Student: The surface covered by this antibody Fv is mostly helical, with an adjoining loop and strand, and belongs to a bacterial ABM domain-containing protein.

The target sequence is: MKIINVELTVKPALEDDYEQFVSELVEHSAEEEGNISYDHFKKLNAAHEYEIIEHWKDQQAVANHNETAHFQKFLAHIEDYVTKPPVILRMDYTE

The starting binder is: VH: QVQLVQSGAEVKKPGASVKVSCKASGYINGFSRTHWVRQAPGQGLEWMGYIFTNFDVIKYNEKFRGKATMTSDTSASTAYMELSSLRSDDTAVYYCARLIKKPRATHYWGQGTTVTVSS VL: DIVMTQSPSTLSASVGDRVTITCKASQDISSYLAWYQQKPGKAPKLLISDATYLQSGVPSRFSGSGSGTEFTLTISSLQPDDFATYFCQQYWSTEWTFGQGTKLEIK

In silico complex, binder last:
């Protein structure tokens, strides 16, 4: 199983717009055949900080996700919403 | 100020390969995708793909899938594009380019690398 | 793919003329459009980004307008240095596309 955590720091004035923008990414990513889960969280104790937590069956599922229109749209426009580059953690999990 | 400096012109025979480099200098805000664009003699600009090391994503224009291979060396601030199995119709100028917002979009281009494929 | 269609393909004009080049996108690209000038043997030079934003060092006779699907580059009073090829480019998508170009020739 592949696990990806994406940490995002959002421009304060754009949080509502950001949440609407990312909702499409979350919805369509969760529908992908190789997706186990795709969830978006807001940090309760840190203003305008968010995390996307992704669980994928294997590396091929991640590669397929990277080719999708919803991911490409996210990549094209996410810079408009954030104050710094997202921090991305990639992990392998074996049962 | 961002500068993109590409490797020099190359003359190759059909069937050979070539690796073009693109070294970035100056301020880059960490969202910089390196795009590759070709221009055949007397023709327009044609997007080939990009490499985005932050997300570990490489996207190819389907026309160039299998022809072009994009890589990078983050420690050297350098992107590479390798063209394999060269044919005469691969003769072109190859550009690297980056889009940076501060907050207005600014596109930075390398000077171009001429690749000539002739027998 | 987002298709960018420029018109005209070739334009003949005299110094002092006002010239207009049009770029049409096959879908709404908001204001994610750039205009370039290119001279033979040179890389494209960015003139305008975000449809209307004039780049530093570009003469004020250059202007851009439009949003959505139709965009215009205008040169208010043509100078000898302006004879070149002009391209539009969309960057709404990560998959960039370019207009086919407009060659501006001396009359």
């Amino acid at each position: 199983m592949k696990i990806i955590n994406v940490e995002l720091t959002v421009k304060p004035a754009l949080e509502d717009d950001y949440e609407q923008f990312v909702s499409e990414l979350v919805e369509h990513s969760a529908e992908e055949e190789g997706n186990i889960s795709y969830d978006h969280f807001k940090k309760l104790n840190a203003a305008h900080e968010y995390e996307i937590i992704e669980h994928w069956k294997d590396q091929q599922a991640v590669a397929n996700h990277n080719e999708t229109a919803h991911f490409q749209k996210f990549l094209a426009h996410i810079e408009d919403y954030v104050t710094k580059p997202p921090v991305i953690l990639r992990m392998d999990y074996t049962e | 100020q961002v500068q993109l400096v590409q490797s020099g012109a190359e003359v190759k025979k059909p069937g050979a390969s070539v690796k073009v480099s693109c070294k970035a200098s100056g301020y880059i805000n960490g969202f910089s995708r390196t795009h590759w664009v070709r221009q055949a003699p007397g023709q327009g600009l044609e997007w080939m793909g990009y490499i985005f090391t932050n997300f570990d994503v490489i996207k190819y224009n389907e026309k160039f899938r299998g022809k072009a291979t994009m890589t990078s060396d983050t420690s050297a601030s350098t992107a590479y594009m390798e063209l394999s199995s060269l044919r005469s119709d691969d003769t072109a100028v190859y550009y690297c380019a980056r889009l940076i917002k501060k907050p207005r979009a600014t596109h930075y281009w390398g000077q171009g690398t001429t690749v000539t494929v002739s027998s | 793919d987002i298709v960018m269609t420029q018109s005209p393909s070739t334009l003949s004009a005299s110094v002092g003329d006002r010239v207009t080049i049009t770029c049409k996108a096959s879908q709404d690209i908001s204001s994610y459009l750039a205009w370039y000038q290119q001279k033979p043997g040179k890389a494209p030079k960015l003139l305008i980004s975000d449809a209307t934003y004039l780049q530093s060092g570009v003469p004020s006779r250059f202007s851009g307008s439009g949003s959505g699907t139709e965009f215009t580059l205008t040169i208010s009073s043509l100078q000898p240095d302006d004879f070149a090829t002009y391209f539009c480019q969309q960057y709404w998508s990560t998959e960039w596309t370019f207009g086919q170009g407009t060659k501006l020739e001396i009359k």

How do they meet?

Tutor: Heavy-chain F31, F52, F55 and V57 cover a largely nonpolar patch that includes target F71, L75, P85 and P86. Around it, target E67, D80 and R90 form salt bridges with the binder. Numbering runs sequentially along each chain. All structures and outcomes here are computed, with no experiment behind them.

Student: Does heavy-chain D56->E weaken or strengthen the association?

Tutor: It is predicted to do neither. Both acids lie against target R90 and form a salt bridge, so the extra length seems tolerated in CDR-H2. Heavy-chain K101 adds contact with target E79, but the parent sequence stays.

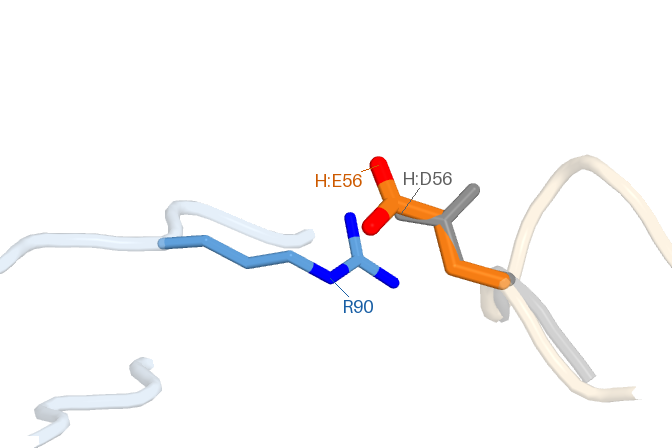
Heavy-chain D56->E beside target R90, with the old side chain gray, the new one orange and target residues blue. Here and below, any dashes link polar atoms that lie close in one sampled model; the text counts only contacts that most of the models share.

Student: What happens to affinity with heavy-chain R33->L / light-chain W92->Y?

Tutor: Predicted affinity falls. Heavy-chain R33 only grazes target L75, while light-chain W92 rests against target H77 and makes a backbone hydrogen bond to it. The mutant has no reliable pose, and neither mutation can be singled out.

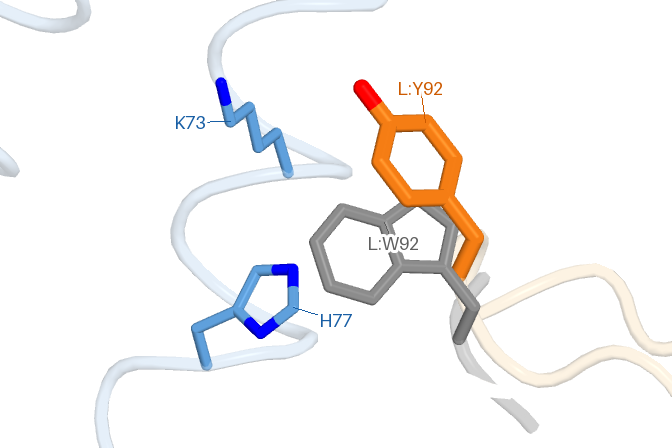
Light-chain W92->Y with target K73 and H77.

Student: Is heavy-chain V57->I / light-chain Y32->K an improvement or a regression?

Tutor: A predicted regression. The valine fits against target N66, F71 and L75, and the tyrosine hydrogen-bonds to target D80. Lysine might seem a natural partner for that acid, but the mutant's placement is too uncertain to show any pairing.

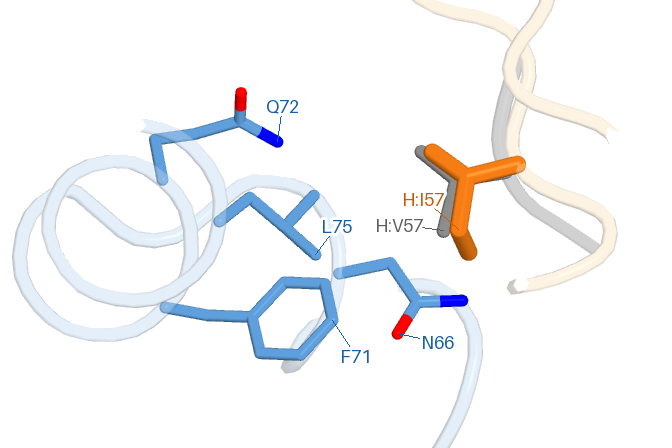
Heavy-chain V57->I with target N66, F71, Q72 and L75.

Student: What does heavy-chain F31->L / R33->M do to the interaction?

Tutor: It is expected to loosen it. In CDR-H1, F31 spreads across target E79, V82, K84, P85 and P86, whereas R33 hardly reaches the target. Leucine may cover less than the ring does, though the new contacts are unresolved and either mutation could be responsible.

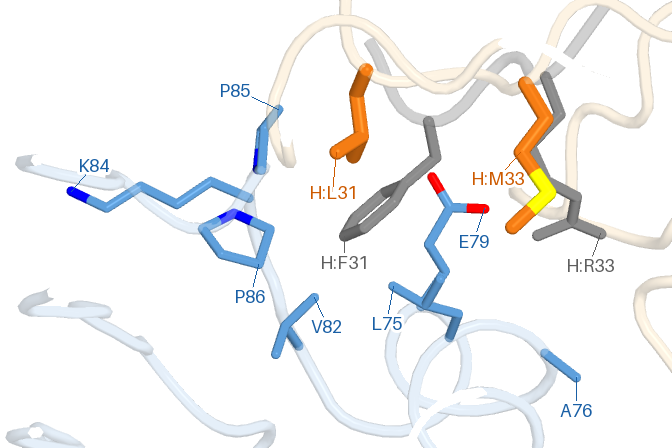
Heavy-chain F31->L / R33->M with target L75, E79, V82, K84, P85 and P86.

Student: Is the target bound less tightly after heavy-chain N29->D / D56->E?

Tutor: No, about equally tightly in the prediction. Heavy-chain N29 hydrogen-bonds to target E79, and aspartate puts a like charge there instead. Heavy-chain E56 keeps the bridge to target R90, and heavy-chain K101 again meets target E79. Since D56->E alone is also neutral, that hydrogen bond appears dispensable.

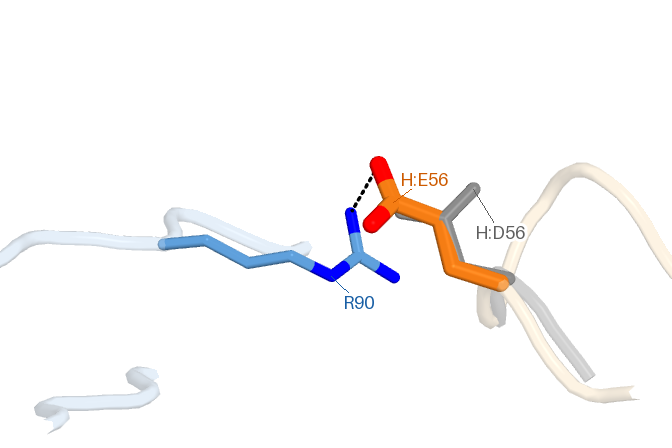
Heavy-chain D56->E with target R90.

Student: Does heavy-chain F55->E help or hurt?

Tutor: It hurts predicted binding badly. This CDR-H2 ring nestles among target F74, L75, P86 and I88, with a backbone hydrogen bond to target R90. No dependable pose emerges for glutamate, but burying a charge among those nonpolar groups is probably costly.

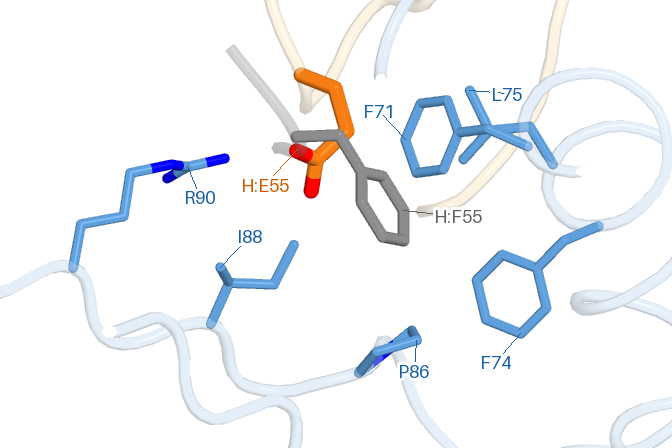
Heavy-chain F55->E with target F71, F74, L75, P86, I88 and R90.

Student: Does heavy-chain F31->L / D56->K weaken or strengthen the association?

Tutor: It greatly weakens the modelled association. The ring covering the target's loop around P85 is gone, and a positive charge replaces the partner of target R90. Lost packing and repulsion are plausible causes, but the mutant cannot be placed with confidence.

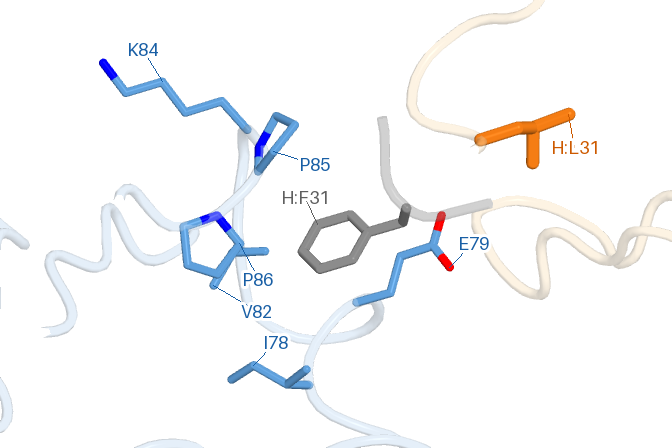
Heavy-chain F31->L laid onto the parent sequence's pose, with target I78, E79, V82, K84, P85 and P86.

Student: What happens to affinity with heavy-chain V57->L / light-chain Y32->H?

Tutor: Computed affinity falls sharply. Leucine may fit poorly where valine meets target N66, F71 and L75, and histidine may fall short of target D80, which tyrosine reaches. Without a trustworthy pose, both remain guesses.

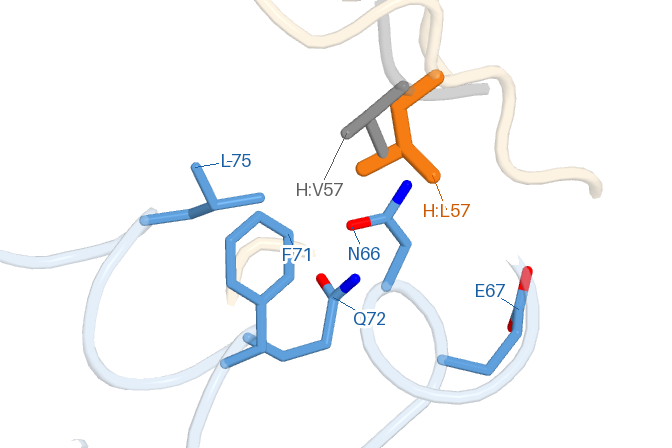
Heavy-chain V57->L with target N66, E67, F71, Q72 and L75.

Student: Is heavy-chain N54->S an improvement or a regression?

Tutor: Neither; it is predicted to perform on par. The asparagine in CDR-H2 has a backbone hydrogen bond to target R90, while serine merely brushes target I88 and R90. Heavy-chain K101 gains contact with target E79. The asparagine seems to contribute little.

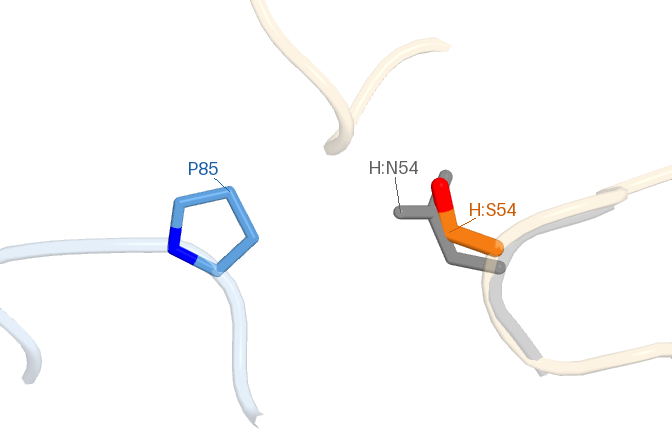
Heavy-chain N54->S with target P85.

Student: What does heavy-chain R33->Y do to the interaction?

Tutor: It loosens the predicted interaction. Arginine only skims target L75 and the mutant's pose is uncertain, so the contacts do not explain this. The parent sequence is still the starting one.

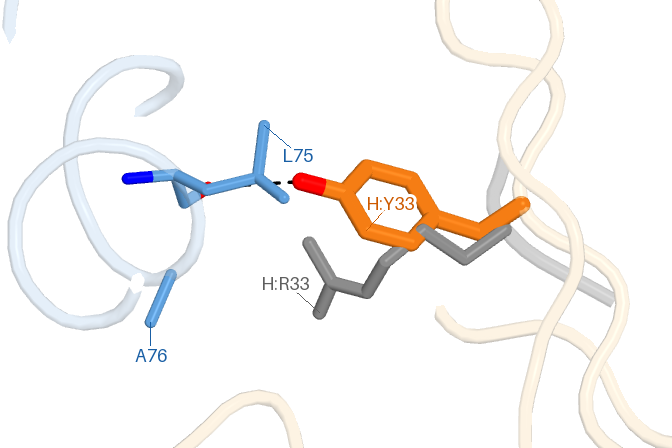
Heavy-chain R33->Y with target L75 and A76.

Student: Is the target bound less tightly after heavy-chain N54->L?

Tutor: No, it is predicted to be bound far more tightly. The backbone hydrogen bond to target R90 gives way to packing against target P85. Leucine plausibly extends the nonpolar contact as polar asparagine and serine cannot. This mutant becomes the parent sequence.

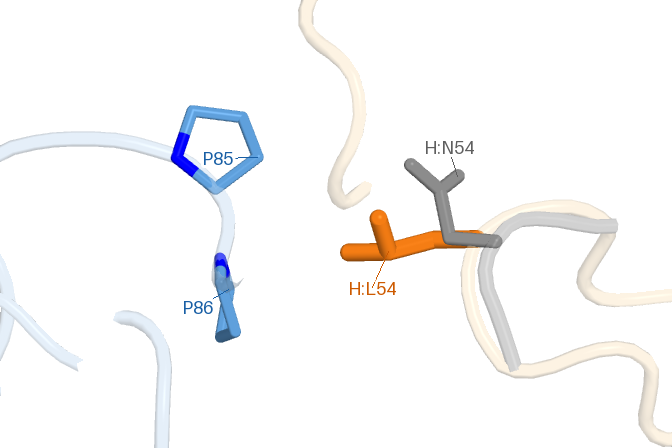
Heavy-chain N54->L with target P85 and P86.

Student: Does heavy-chain V57->A help or hurt?

Tutor: It hurts computed binding. Alanine still touches target N66 and F71 but loses L75, suggesting it is too small. Heavy-chain L54 also trades target P85 for I88 and a backbone hydrogen bond to R90, and heavy-chain Y50 settles against target Q72.

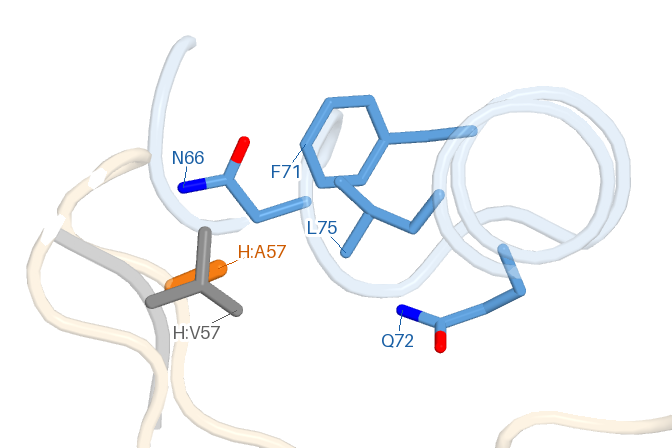
Heavy-chain V57->A with target N66, F71, Q72 and L75.

Student: Does heavy-chain N29->S / D56->E weaken or strengthen the association?

Tutor: It strengthens the modelled association. Serine gives up the hydrogen bond to target E79. In the current parent sequence, heavy-chain D56 scarcely reaches target N66 and R90, and the longer glutamate restores packing and the salt bridge with R90. That could explain a gain absent from earlier E56 mutants, but serine may contribute too. Both mutations are carried forward.

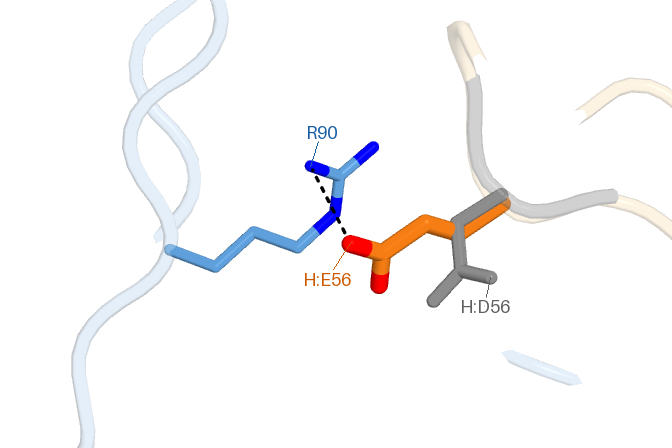
Heavy-chain D56->E next to target R90.

Student: What happens to affinity with heavy-chain S29->R / light-chain Y32->H?

Tutor: Expected affinity falls. Arginine swaps a glancing contact with target E79 for one with P85. Histidine only grazes target H77 and D80, losing the hydrogen bond to D80. Heavy-chain F31 also loses target K84, and heavy-chain L54 shifts from target P85 to I88 and R90, so the cause may be shared.

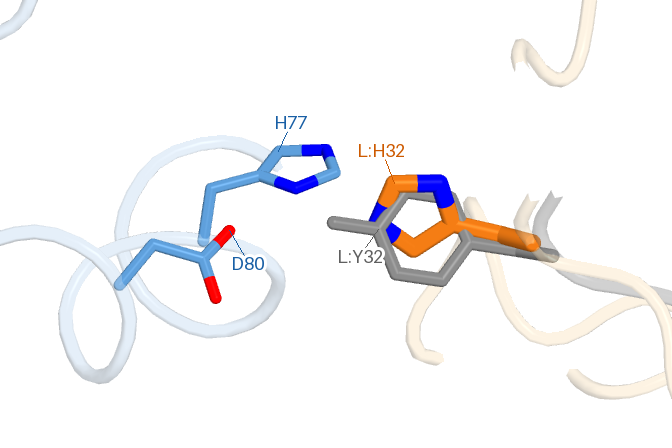
Light-chain Y32->H with target H77 and D80.

Student: Is heavy-chain S29->P / Y50->E an improvement or a regression?

Tutor: A large predicted regression. Proline makes no lasting contact, and glutamate loses tyrosine's hydrogen bond to target Q72. The salt bridges from heavy-chain K59 and K101 to target E67 and D80 also disappear, as does the contact of heavy-chain L54 with target P85, suggesting a wider disturbance.

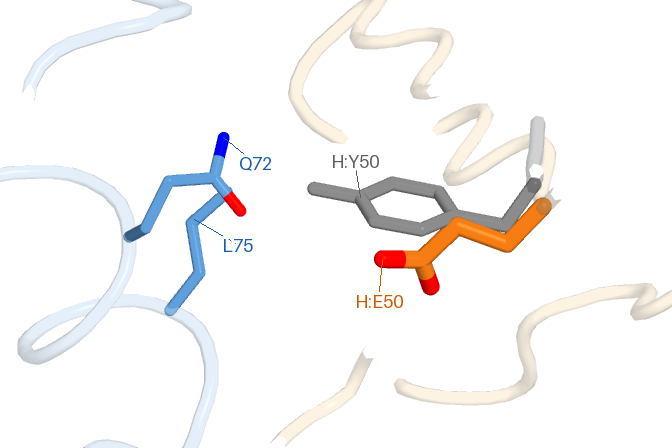
Heavy-chain Y50->E with target Q72 and L75.

Student: What does heavy-chain G30->P / F52->M do to the interaction?

Tutor: It tightens the predicted interaction. Glycine has no consistent contact, whereas proline lies against target P85 and may stiffen CDR-H1. Methionine keeps phenylalanine's contact with target L75. Heavy-chain F55 now also reaches target F71, and heavy-chain K59 hydrogen-bonds to the backbone of target E67. The credit cannot be divided, and both mutations are kept.

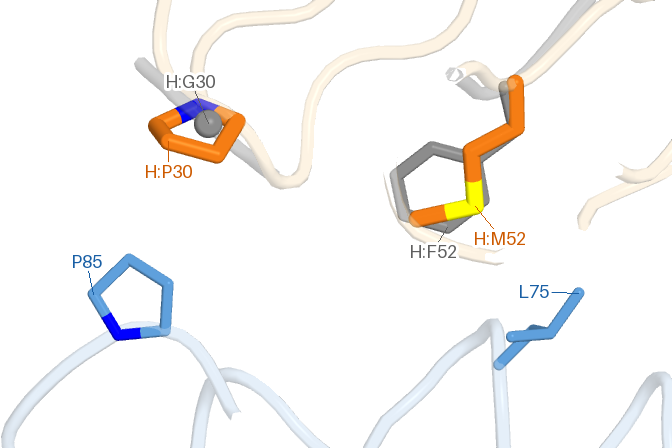
Heavy-chain G30->P / F52->M with target L75 and P85.

Student: Which design comes out best overall?

Tutor: The one carrying heavy-chain N29->S / G30->P / F52->M / N54->L / D56->E. It is predicted to bind far better than the start, with a confidently modelled interface.

Its sequence is: VH: QVQLVQSGAEVKKPGASVKVSCKASGYISPFSRTHWVRQAPGQGLEWMGYIMTLFEVIKYNEKFRGKATMTSDTSASTAYMELSSLRSDDTAVYYCARLIKKPRATHYWGQGTTVTVSS VL: DIVMTQSPSTLSASVGDRVTITCKASQDISSYLAWYQQKPGKAPKLLISDATYLQSGVPSRFSGSGSGTEFTLTISSLQPDDFATYFCQQYWSTEWTFGQGTKLEIK

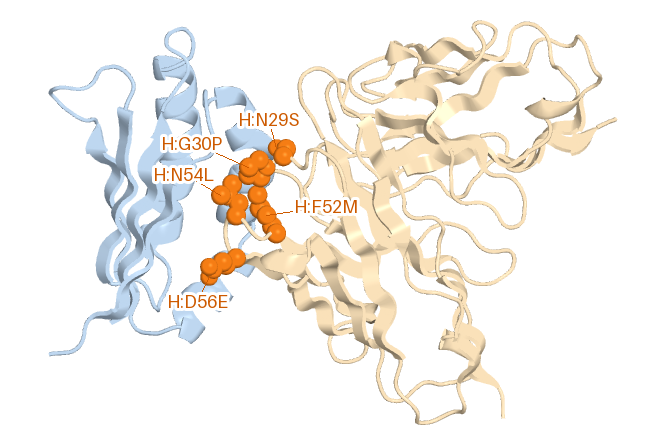
The final complex, with the target pale blue, the binder pale orange and side chains that differ from the start as orange spheres.

Student: What does this target want from a binder?

Tutor: The predictions favor nonpolar cover from target F71 and L75 across to P85, P86 and I88. On the heavy chain, that means phenylalanines at 31 and 55, valine at 57, and P30 together with M52. Leucine is favored at heavy-chain 54, although its contact with target P85 is not evident in the final model.

Around that patch, they favor an acid at heavy-chain 56 for target R90, bases at heavy-chain 59 and 65 for target E67, and lysines at heavy-chain 101 and 102 for target D80. The best design also retains hydrogen bonds from heavy-chain Y50 and light-chain T94 to target Q72, light-chain W92 to target H77, and light-chain Y32 to target D80.

On the heavy chain, they argue against glutamate at 55, alanine at 57 and tyrosine at 33. Leucine at 31, glutamate at 50, lysine at 56 and larger residues at 57 also look risky, as does replacing light-chain Y32 or W92, though that evidence comes only from paired mutations.